# Minibinder mutants against Haloarcula marismortui nucleoside diphosphate kinase

The target was nucleoside diphosphate kinase from Haloarcula marismortui.

Target sequence: MSEHERTFVMVKPDGVQRGLIGDIVSRFEDRGLKMVGGKFMQIDQELAEEHYGEHEDKPFFDGLVDFITSGPVFAMVWEGQDATRQVRTMMGETDPAESAPGTIRGDYGLDLGRNVIHGSDHEDEGANEREIELFFDEAELVDWDQIDSSWLYE

Starting binder sequence: QEYEFSPEQFKELLKLADEYSAEDKDVKSIIEKRLDPEGGVLKPFGGGYDPDDEKIVEFYDKAFEIANR

Backbone model:
């Protein structure tokens, strides 16, 4: 029983500065996930505070907001079977040093404080929908058919 | 910026760190990089870290409570 869903993904300011957008997009496309939204953007203070809002009382909140607003990001929405979990698996572990080769963080990251990429948490119900709605208007999402879907799904 | 602890607070922090590290190698690795037992300090959550590890977030919440007693 396949579960097609959408998930929010973001190449963080460190990933953008390192020129990794293209490499990361290529991995998701090679997996067979479908891009349904993508934009190069500067996150402003209000959006950053809302994105990290569950941490607003935590001592590290200001640091999170400062970093995510320190430079542009590439925000994306990917669609496919179990996409939220698939993206999280492809990212690797939180710490790049503990991430397996073949994962995004394992191949591209060195330091915990520069772990390249964000993806919606598949174990937090509704996180994908909330983050997509936060970053994208409905008009910015595109519903289209992959030609190769019969070779990806039975 | 580092969290600073009294000697008694730091003992409590080390006990907390041991509890969180016991069952998860990723959490253990993160704590080992951030906790300086000789200096008695804990490095804060870095701004470039995506907070996608619930256990490390819980650890920092409790560490902050200890520091603010």
């Amino acid at each position: 029983m396949s579960e097609h869903e959408r998930t929010f993904v973001m190449v963080k300011p460190d990933g953008v500065q390192r020129g990794l957008i293209g490499d990361i997009v290529s991995r998701f496309e090679d997996r067979g996930l479908k891009m349904v939204g993508g934009k190069f953007m500067q996150i402003d203070q209000e959006l950053a505070e809302e994105h990290y809002g569950e941490h607003e009382d935590k001592p590290f909140f200001d640091g999170l907001v400062d970093f995510i607003t320190s430079g542009p990001v590439f925000a994306m929405v990917w669609e496919g079977q179990d996409a939220t979990r698939q993206v999280r698996t492809m990212m690797g572990e939180t710490d790049p040093a503990e991430s397996a080769p073949g994962t995004i963080r394992g191949d591209y990251g060195l330091d915990l404080g520069r772990n390249v990429i964000h993806g919606s948490d598949h174990e937090d119900e509704g996180a994908n929908e909330r983050e997509i709605e936060l970053f994208f208007d409905e008009a910015e999402l595109v519903d289209w058919d992959q030609i190769d879907s019969s070779w990806l799904y039975e | 910026q580092e969290y600073e602890f009294s000697p008694e607070q730091f003992k409590e922090l080390l006990k907390l760190a041991d509890e969180y590290s016991a069952e998860d190698k990723d959490v253990k690795s993160i704590i080992e990089k951030r906790l300086d037992p000789e200096g008695g300090v804990l490095k804060p959550f870095g701004g470039g870290y995506d907070p996608d590890d619930e256990k490390i977030v819980e650890f920092y919440d409790k560490a902050f409570e200890i520091a603010n007693r």

All structures and binding effects described here were predicted by computation, and none was measured.

## F45I and Y49M

The binder loop mutations F45I and Y49M greatly improved predicted binding over the starting design. Ile45 lay against target Phe60, as Phe45 had. Tyr49 had contacted target Leu112 and Gly113, whereas Met49 contacted Leu112 and Thr94. Binder Asp26 also gained a hydrogen bond to the backbone of target Asp95, and binder Ile30 and Asp50 reached target Thr94 and Lys12, respectively. The less bulky hydrophobic side chains may have let the binder settle closer, though neither mutation was tested alone. This mutant became the template, the design on which further mutations were made.

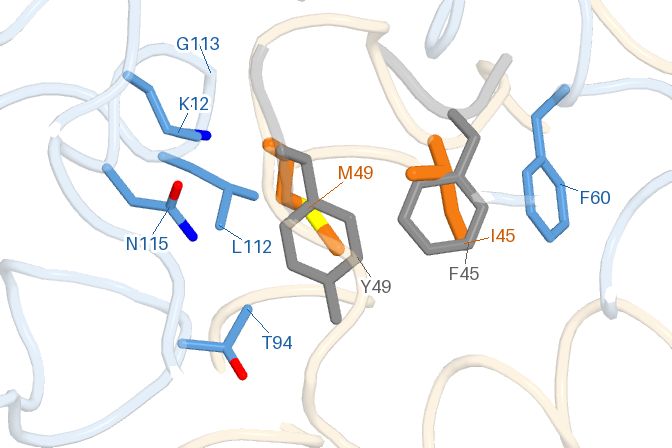
Y49M and F45I near target Phe60, Thr94, Leu112 and Gly113, with old side chains in gray, new ones in orange and target residues in blue. Dashes in these pictures mark polar contacts in a single prediction; only those that persist from model to model count as bonds in the text.

## D50E and D52N

Predicted affinity decreased sharply with D50E and D52N, in the same binder loop. Glu50 kept the contacts of Asp50, including hydrogen bonds to target Tyr52 and His118. Asn52 still bonded to target Arg88 and Thr94, but had only a hydrogen bond to target Arg105 where Asp52 had formed a salt bridge. Losing that charge pair was a plausible cause, although the mutations were not separated. The template was kept.

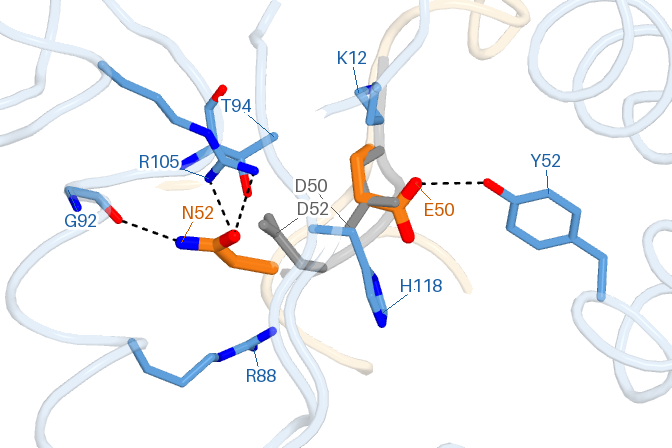
D50E and D52N among target Lys12, Tyr52, Arg88, Thr94, Arg105 and His118.

## G47L and E54H

Combining G47L in the loop with E54H in helix 3 was predicted to be strongly deleterious. Binder Gly47 had only grazed target Gly63, Leu64 and Phe67, and Leu47 rested against Gly63. His54 replaced a like-charge approach to target Asp121 with a hydrogen bond. These local changes looked harmless, but hydrogen bonds were lost from binder Asp26 to the target Asp95 backbone and from binder Asp50 to target Tyr52. Replacing a flexible glycine may have strained the loop. Neither mutation was retained.

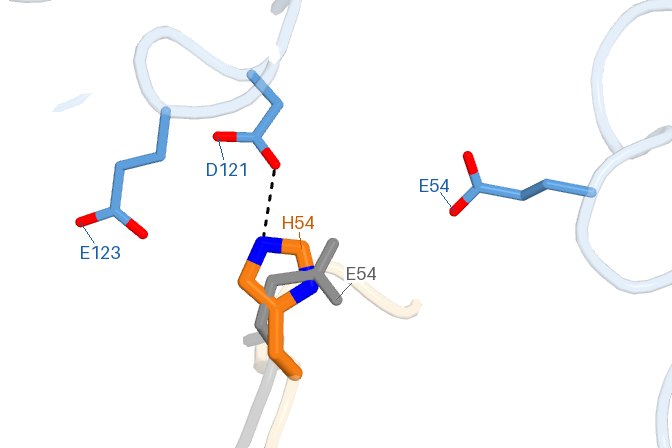
Binder mutation E54H beside target Glu54, Asp121 and Glu123.

## D50Q

D50Q alone reduced predicted binding. Like the aspartate, binder Gln50 touched target Lys12 and hydrogen-bonded to target Tyr52, His118 and Asn115, so no lost contact explained the result. Glutamine lacks the negative charge, which probably mattered so close to the target lysine. Asp50 stayed in the template.

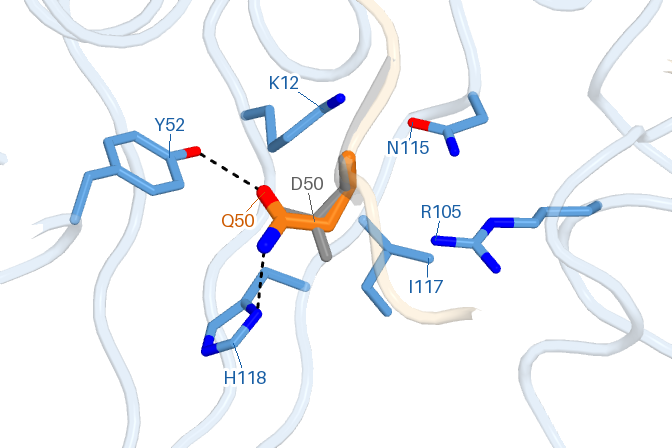
D50Q surrounded by target Lys12, Tyr52, Arg105, Asn115 and His118.

## D26V and D61L

With D26V in helix 2 and D61L in helix 3, the mutant was much less likely to bind, by the model. It could not be placed reliably on the target, leaving its contacts unknown. In the template, Asp26 hydrogen-bonded to the backbone of target Asp95, despite lying near the like-charged target Glu93, and Asp61 formed a salt bridge with target Lys58. Hydrophobic side chains can supply neither interaction, and either loss may have contributed. Both mutations were dropped.

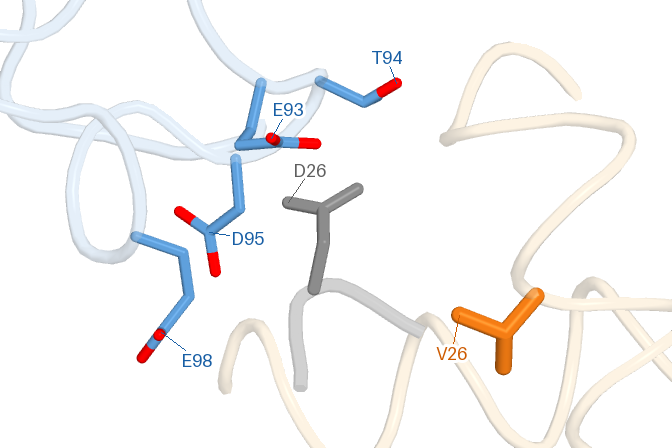
D26V, with the mutant overlaid on the template's pose, near target Glu93, Thr94, Asp95 and Glu98.

## R34L and G48T

The pair R34L and G48T greatly decreased predicted affinity. Again, no dependable bound arrangement emerged. Binder Arg34, in helix 2, had made only marginal contact with target Leu112 and Gly113, while the backbone of binder Gly48 had hydrogen-bonded to target Lys12. A branched threonine might not allow the loop shape needed for that bond, but an effect of R34L could not be excluded. The template did not change.

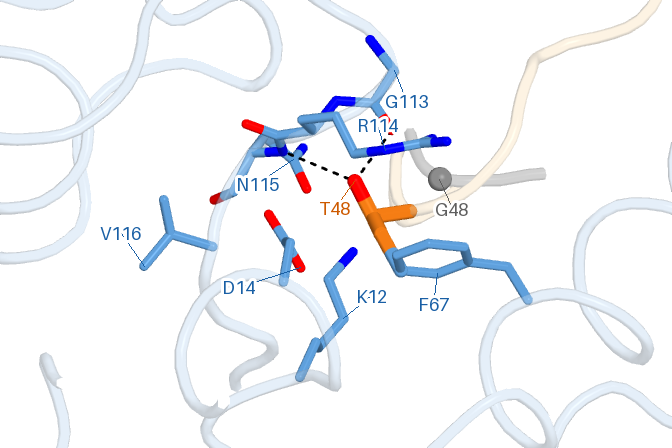
G48T near target Lys12, Phe67, Gly113 and Asn115.

## K25S and E54K

K25S in helix 2 together with E54K in helix 3 was predicted to be beneficial. Binder Lys25 had scarcely reached target Glu98, whereas Ser25 hydrogen-bonded to it. Lys54 turned the like-charge approach to target Asp121 into a salt bridge. Either gain could have outweighed the contact lost between binder Val57 and target Lys58. Both mutations entered the template.

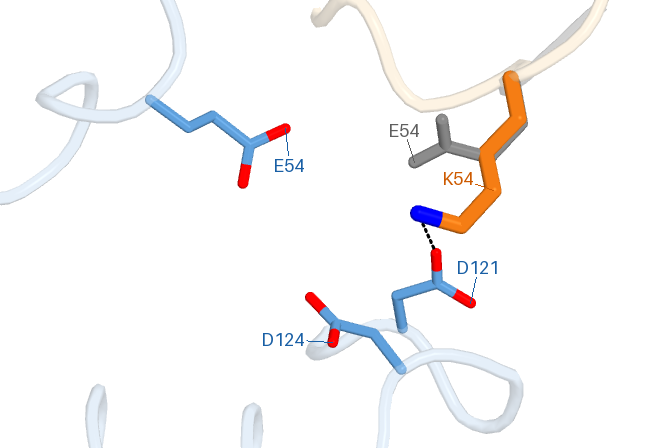
Binder mutation E54K beside target Glu54, Asp121 and Asp124.

## S25K and D52N

The reversion S25K, combined with D52N, reduced predicted binding. Lys25 gave up the hydrogen bond to target Glu98. Asn52 bonded to target Arg88 and the Gly119 backbone, but lost the aspartate's links to target Thr94 and Arg105. Binder Asp50 paired with Arg105 instead, and binder Lys54 lost its salt bridge to target Asp121. The cost could have come from either site, and the mutant was set aside.

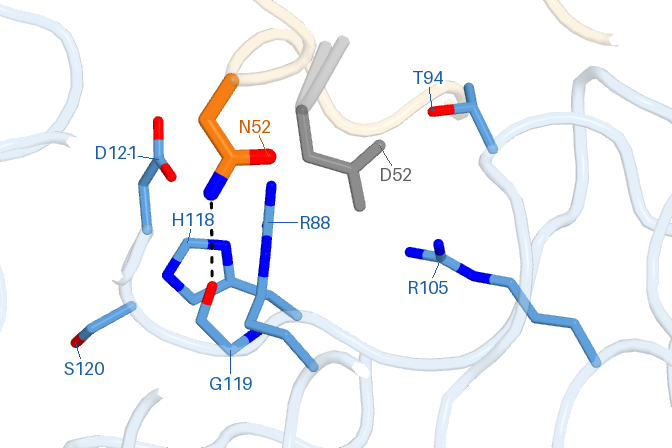
D52N among target Arg88, Thr94, Arg105, Gly119 and Asp121.

## G46P

Predicted affinity increased with the single loop mutation G46P. Binder Gly46 had only brushed target Leu64, while Pro46 sat against target Gly113. Proline restricts the backbone, so it may have held the loop in a suitable shape as well as adding contact surface. Pro46 was carried into the template.

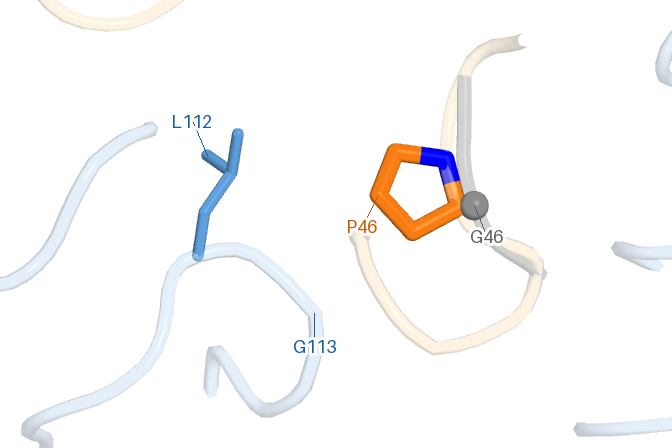
G46P next to target Leu112 and Gly113.

## F64L

F64L, in binder helix 3, left predicted binding essentially unchanged. Leucine lay against target Pro59 just as phenylalanine had, suggesting that this nonpolar contact did not require an aromatic ring. The template kept Phe64.

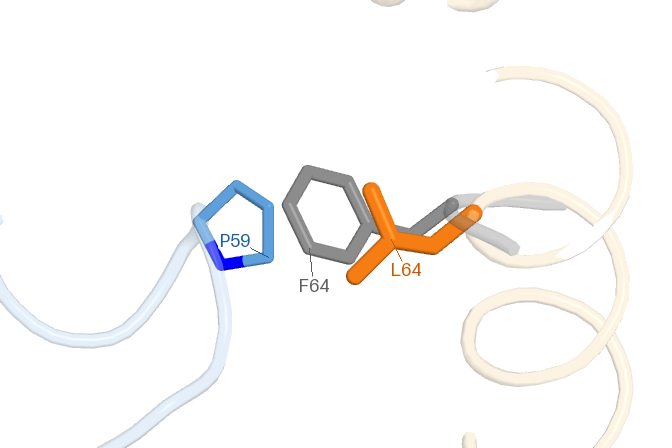
F64L next to target Pro59.

## Y3F and D52N

The mutant carrying Y3F and D52N was less likely to bind, by the model. Near the binder's N-terminus, Phe3 preserved the tyrosine's contact with target Pro59. Asn52 lost the hydrogen bond to target Thr94 and the salt bridge to target Arg105. Binder Asp50 again took up Arg105, this time losing its hydrogen bond to target Tyr52. D52N had now appeared in three unfavorable pairs, which pointed to a need for charge there without isolating it. Neither mutation was kept.

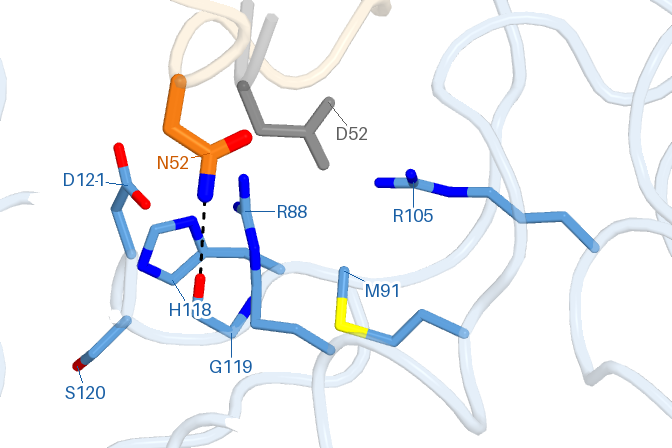
D52N near target Arg88, Met91, Arg105 and Gly119.

## I30K

I30K, in binder helix 2, was predicted to be highly deleterious. Ile30 had fitted against target Thr94 and Leu112, and Lys30 left both for target Asp95. Binder Ser25 lost its hydrogen bond to target Glu98, as did binder Asp26 to the target Asp95 backbone. Even with acidic target residues nearby, a positive charge apparently could not replace a compact hydrophobic contact. Ile30 was retained.

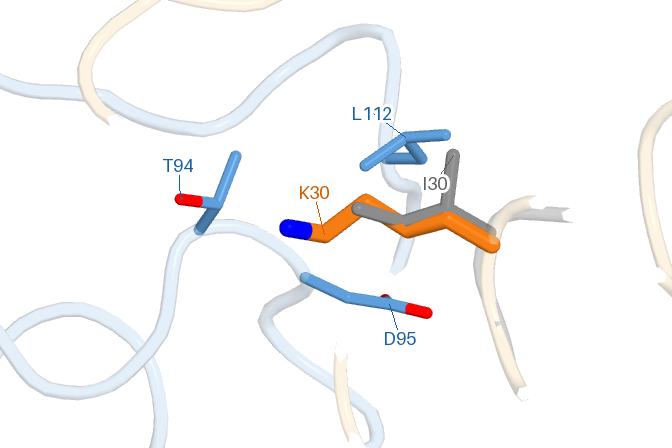
I30K beside target Thr94, Asp95 and Leu112.

## Y3S and D50E

Together, Y3S and D50E were predicted to be about neutral. Ser3 made no lasting contact where Tyr3 had met target Pro59. Glu50 kept the aspartate's hydrogen bonds and added a salt bridge to target Lys12, while binder Pro51 lost contact with target Tyr52. Gains and losses may have canceled, but glutamate appeared tolerable, casting further suspicion on D52N in the earlier pairing with D50E. The template stayed as it was.

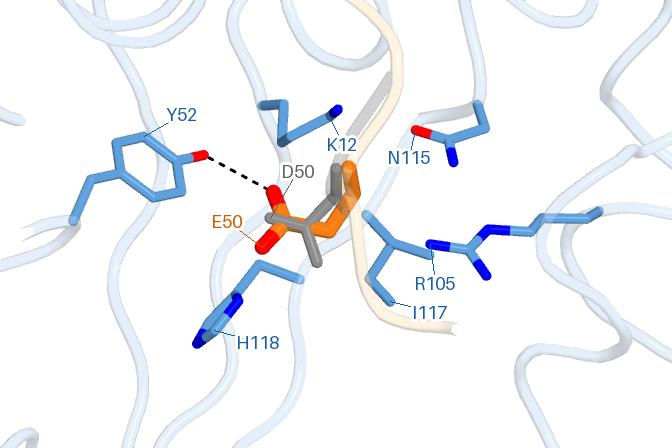
D50E among target Lys12, Tyr52, Asn115 and His118.

## Y3F and D26Y

Y3F with D26Y decreased predicted affinity. Phe3 again maintained contact with target Pro59. Tyr26 lay against target Glu93 and Glu98 and removed the like-charge approach, but lacked the aspartate's hydrogen bonds to the backbone of target Thr94 and Asp95. Binder Ser29 replaced Ser25 in bonding to target Glu98. The lost backbone bonds seemed the likelier cause, though D26Y was not tested alone. The pair was not adopted.

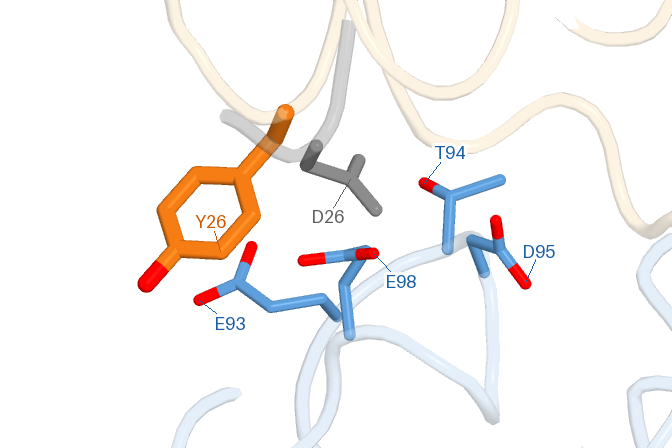
D26Y beside target Glu93, Thr94, Asp95 and Glu98.

## I30Y

Predicted binding was reduced by I30Y. Binder Tyr30 still touched target Leu112 but no longer reached target Thr94, and binder Asp26 also lost its contacts with that threonine. The hydrogen bond to target Glu98 shifted from binder Ser25 to Ser29. The large ring probably fitted this spot less well than isoleucine, which remained in the template.

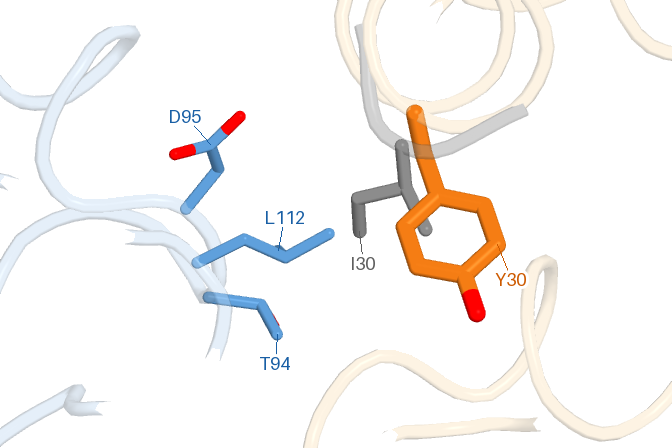
I30Y near target Thr94, Asp95 and Leu112.

## D50H

D50H made the design far less likely to bind, by the model. Binder His50 preserved the hydrogen bonds to target Tyr52, His118 and Asn115 but lost contact with target Lys12. Binder Pro51 parted from target Tyr52, although binder Asp52 gained a salt bridge to target Arg88. As with glutamine, the missing negative charge was a likely cause, perhaps compounded by the ring's bulk. The mutation was discarded.

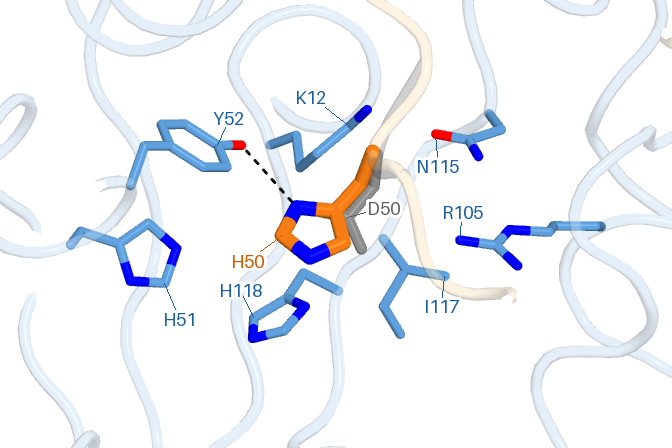
D50H surrounded by target Lys12, His51, Tyr52, Asn115 and His118.

## I30R and K54R

A large decrease in predicted affinity followed I30R and K54R. Arg30 lost the isoleucine's contacts with target Thr94 and Leu112 and found no stable partner, and binder Ser25 no longer bonded to target Glu98. Arg54 formed a salt bridge with target Glu123 in place of Asp121, and binder Lys33 gained one with target Glu98. The resemblance to I30K suggested that position 30 bore much of the cost, though K54R may have contributed. Neither was carried forward.

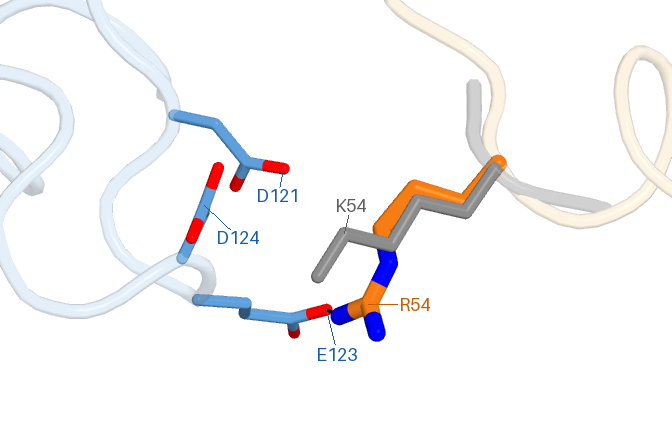
K54R beside target Asp121, Glu123 and Asp124.

## F45I, Y49M, K25S, E54K and G46P combined

The best design of the series was the template carrying these five mutations. Its predicted binding was greatly improved over the starting design, and its interface was modelled with confidence.

Final binder sequence: QEYEFSPEQFKELLKLADEYSAEDSDVKSIIEKRLDPEGGVLKPIPGGMDPDDKKIVEFYDKAFEIANR

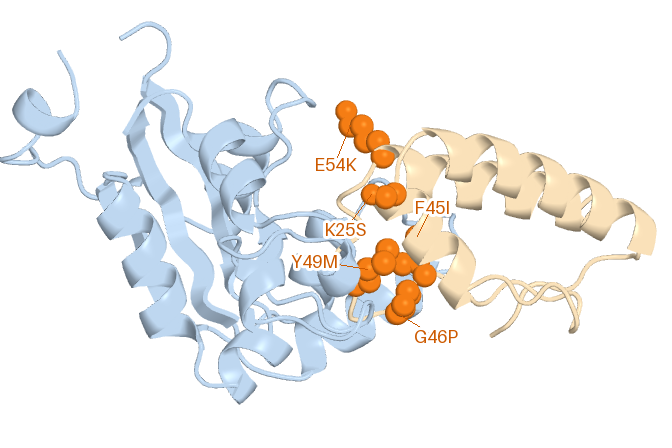
The whole final complex, with the target in pale blue, the binder in pale orange and side chains that differ from the start as orange spheres.

## What the predictions favored

The predictions favored an acidic binder loop facing target Lys12, Arg88, Arg105 and His118. Binder position 50 suited aspartate, or apparently glutamate, while glutamine and histidine fared worse despite similar hydrogen bonds. Binder Asp52 paired with target Arg105, and every mutant with asparagine there had reduced predicted binding. Earlier in the loop, Pro46 and the hydrophobic pair Ile45 and Met49 were preferred. Binder Gly47 and Gly48 seemed best left alone, although each was changed only alongside another residue.

In helix 2, the model favored a compact hydrophobic Ile30 against target Thr94 and Leu112, with the short polar side chains of Ser25 and Asp26 bonding to target Glu98 and the nearby target backbone. In helix 3, the preferred design offered complementary charges, Lys54 for target Asp121 and Asp61 for target Lys58, and either phenylalanine or leucine served at position 64. The changes to avoid, by these predictions, were removing the negative charge at binder position 50 or 52, putting a long basic side chain or tyrosine at 30, and probably trading the hydrogen bonds of Asp26 for hydrophobic bulk.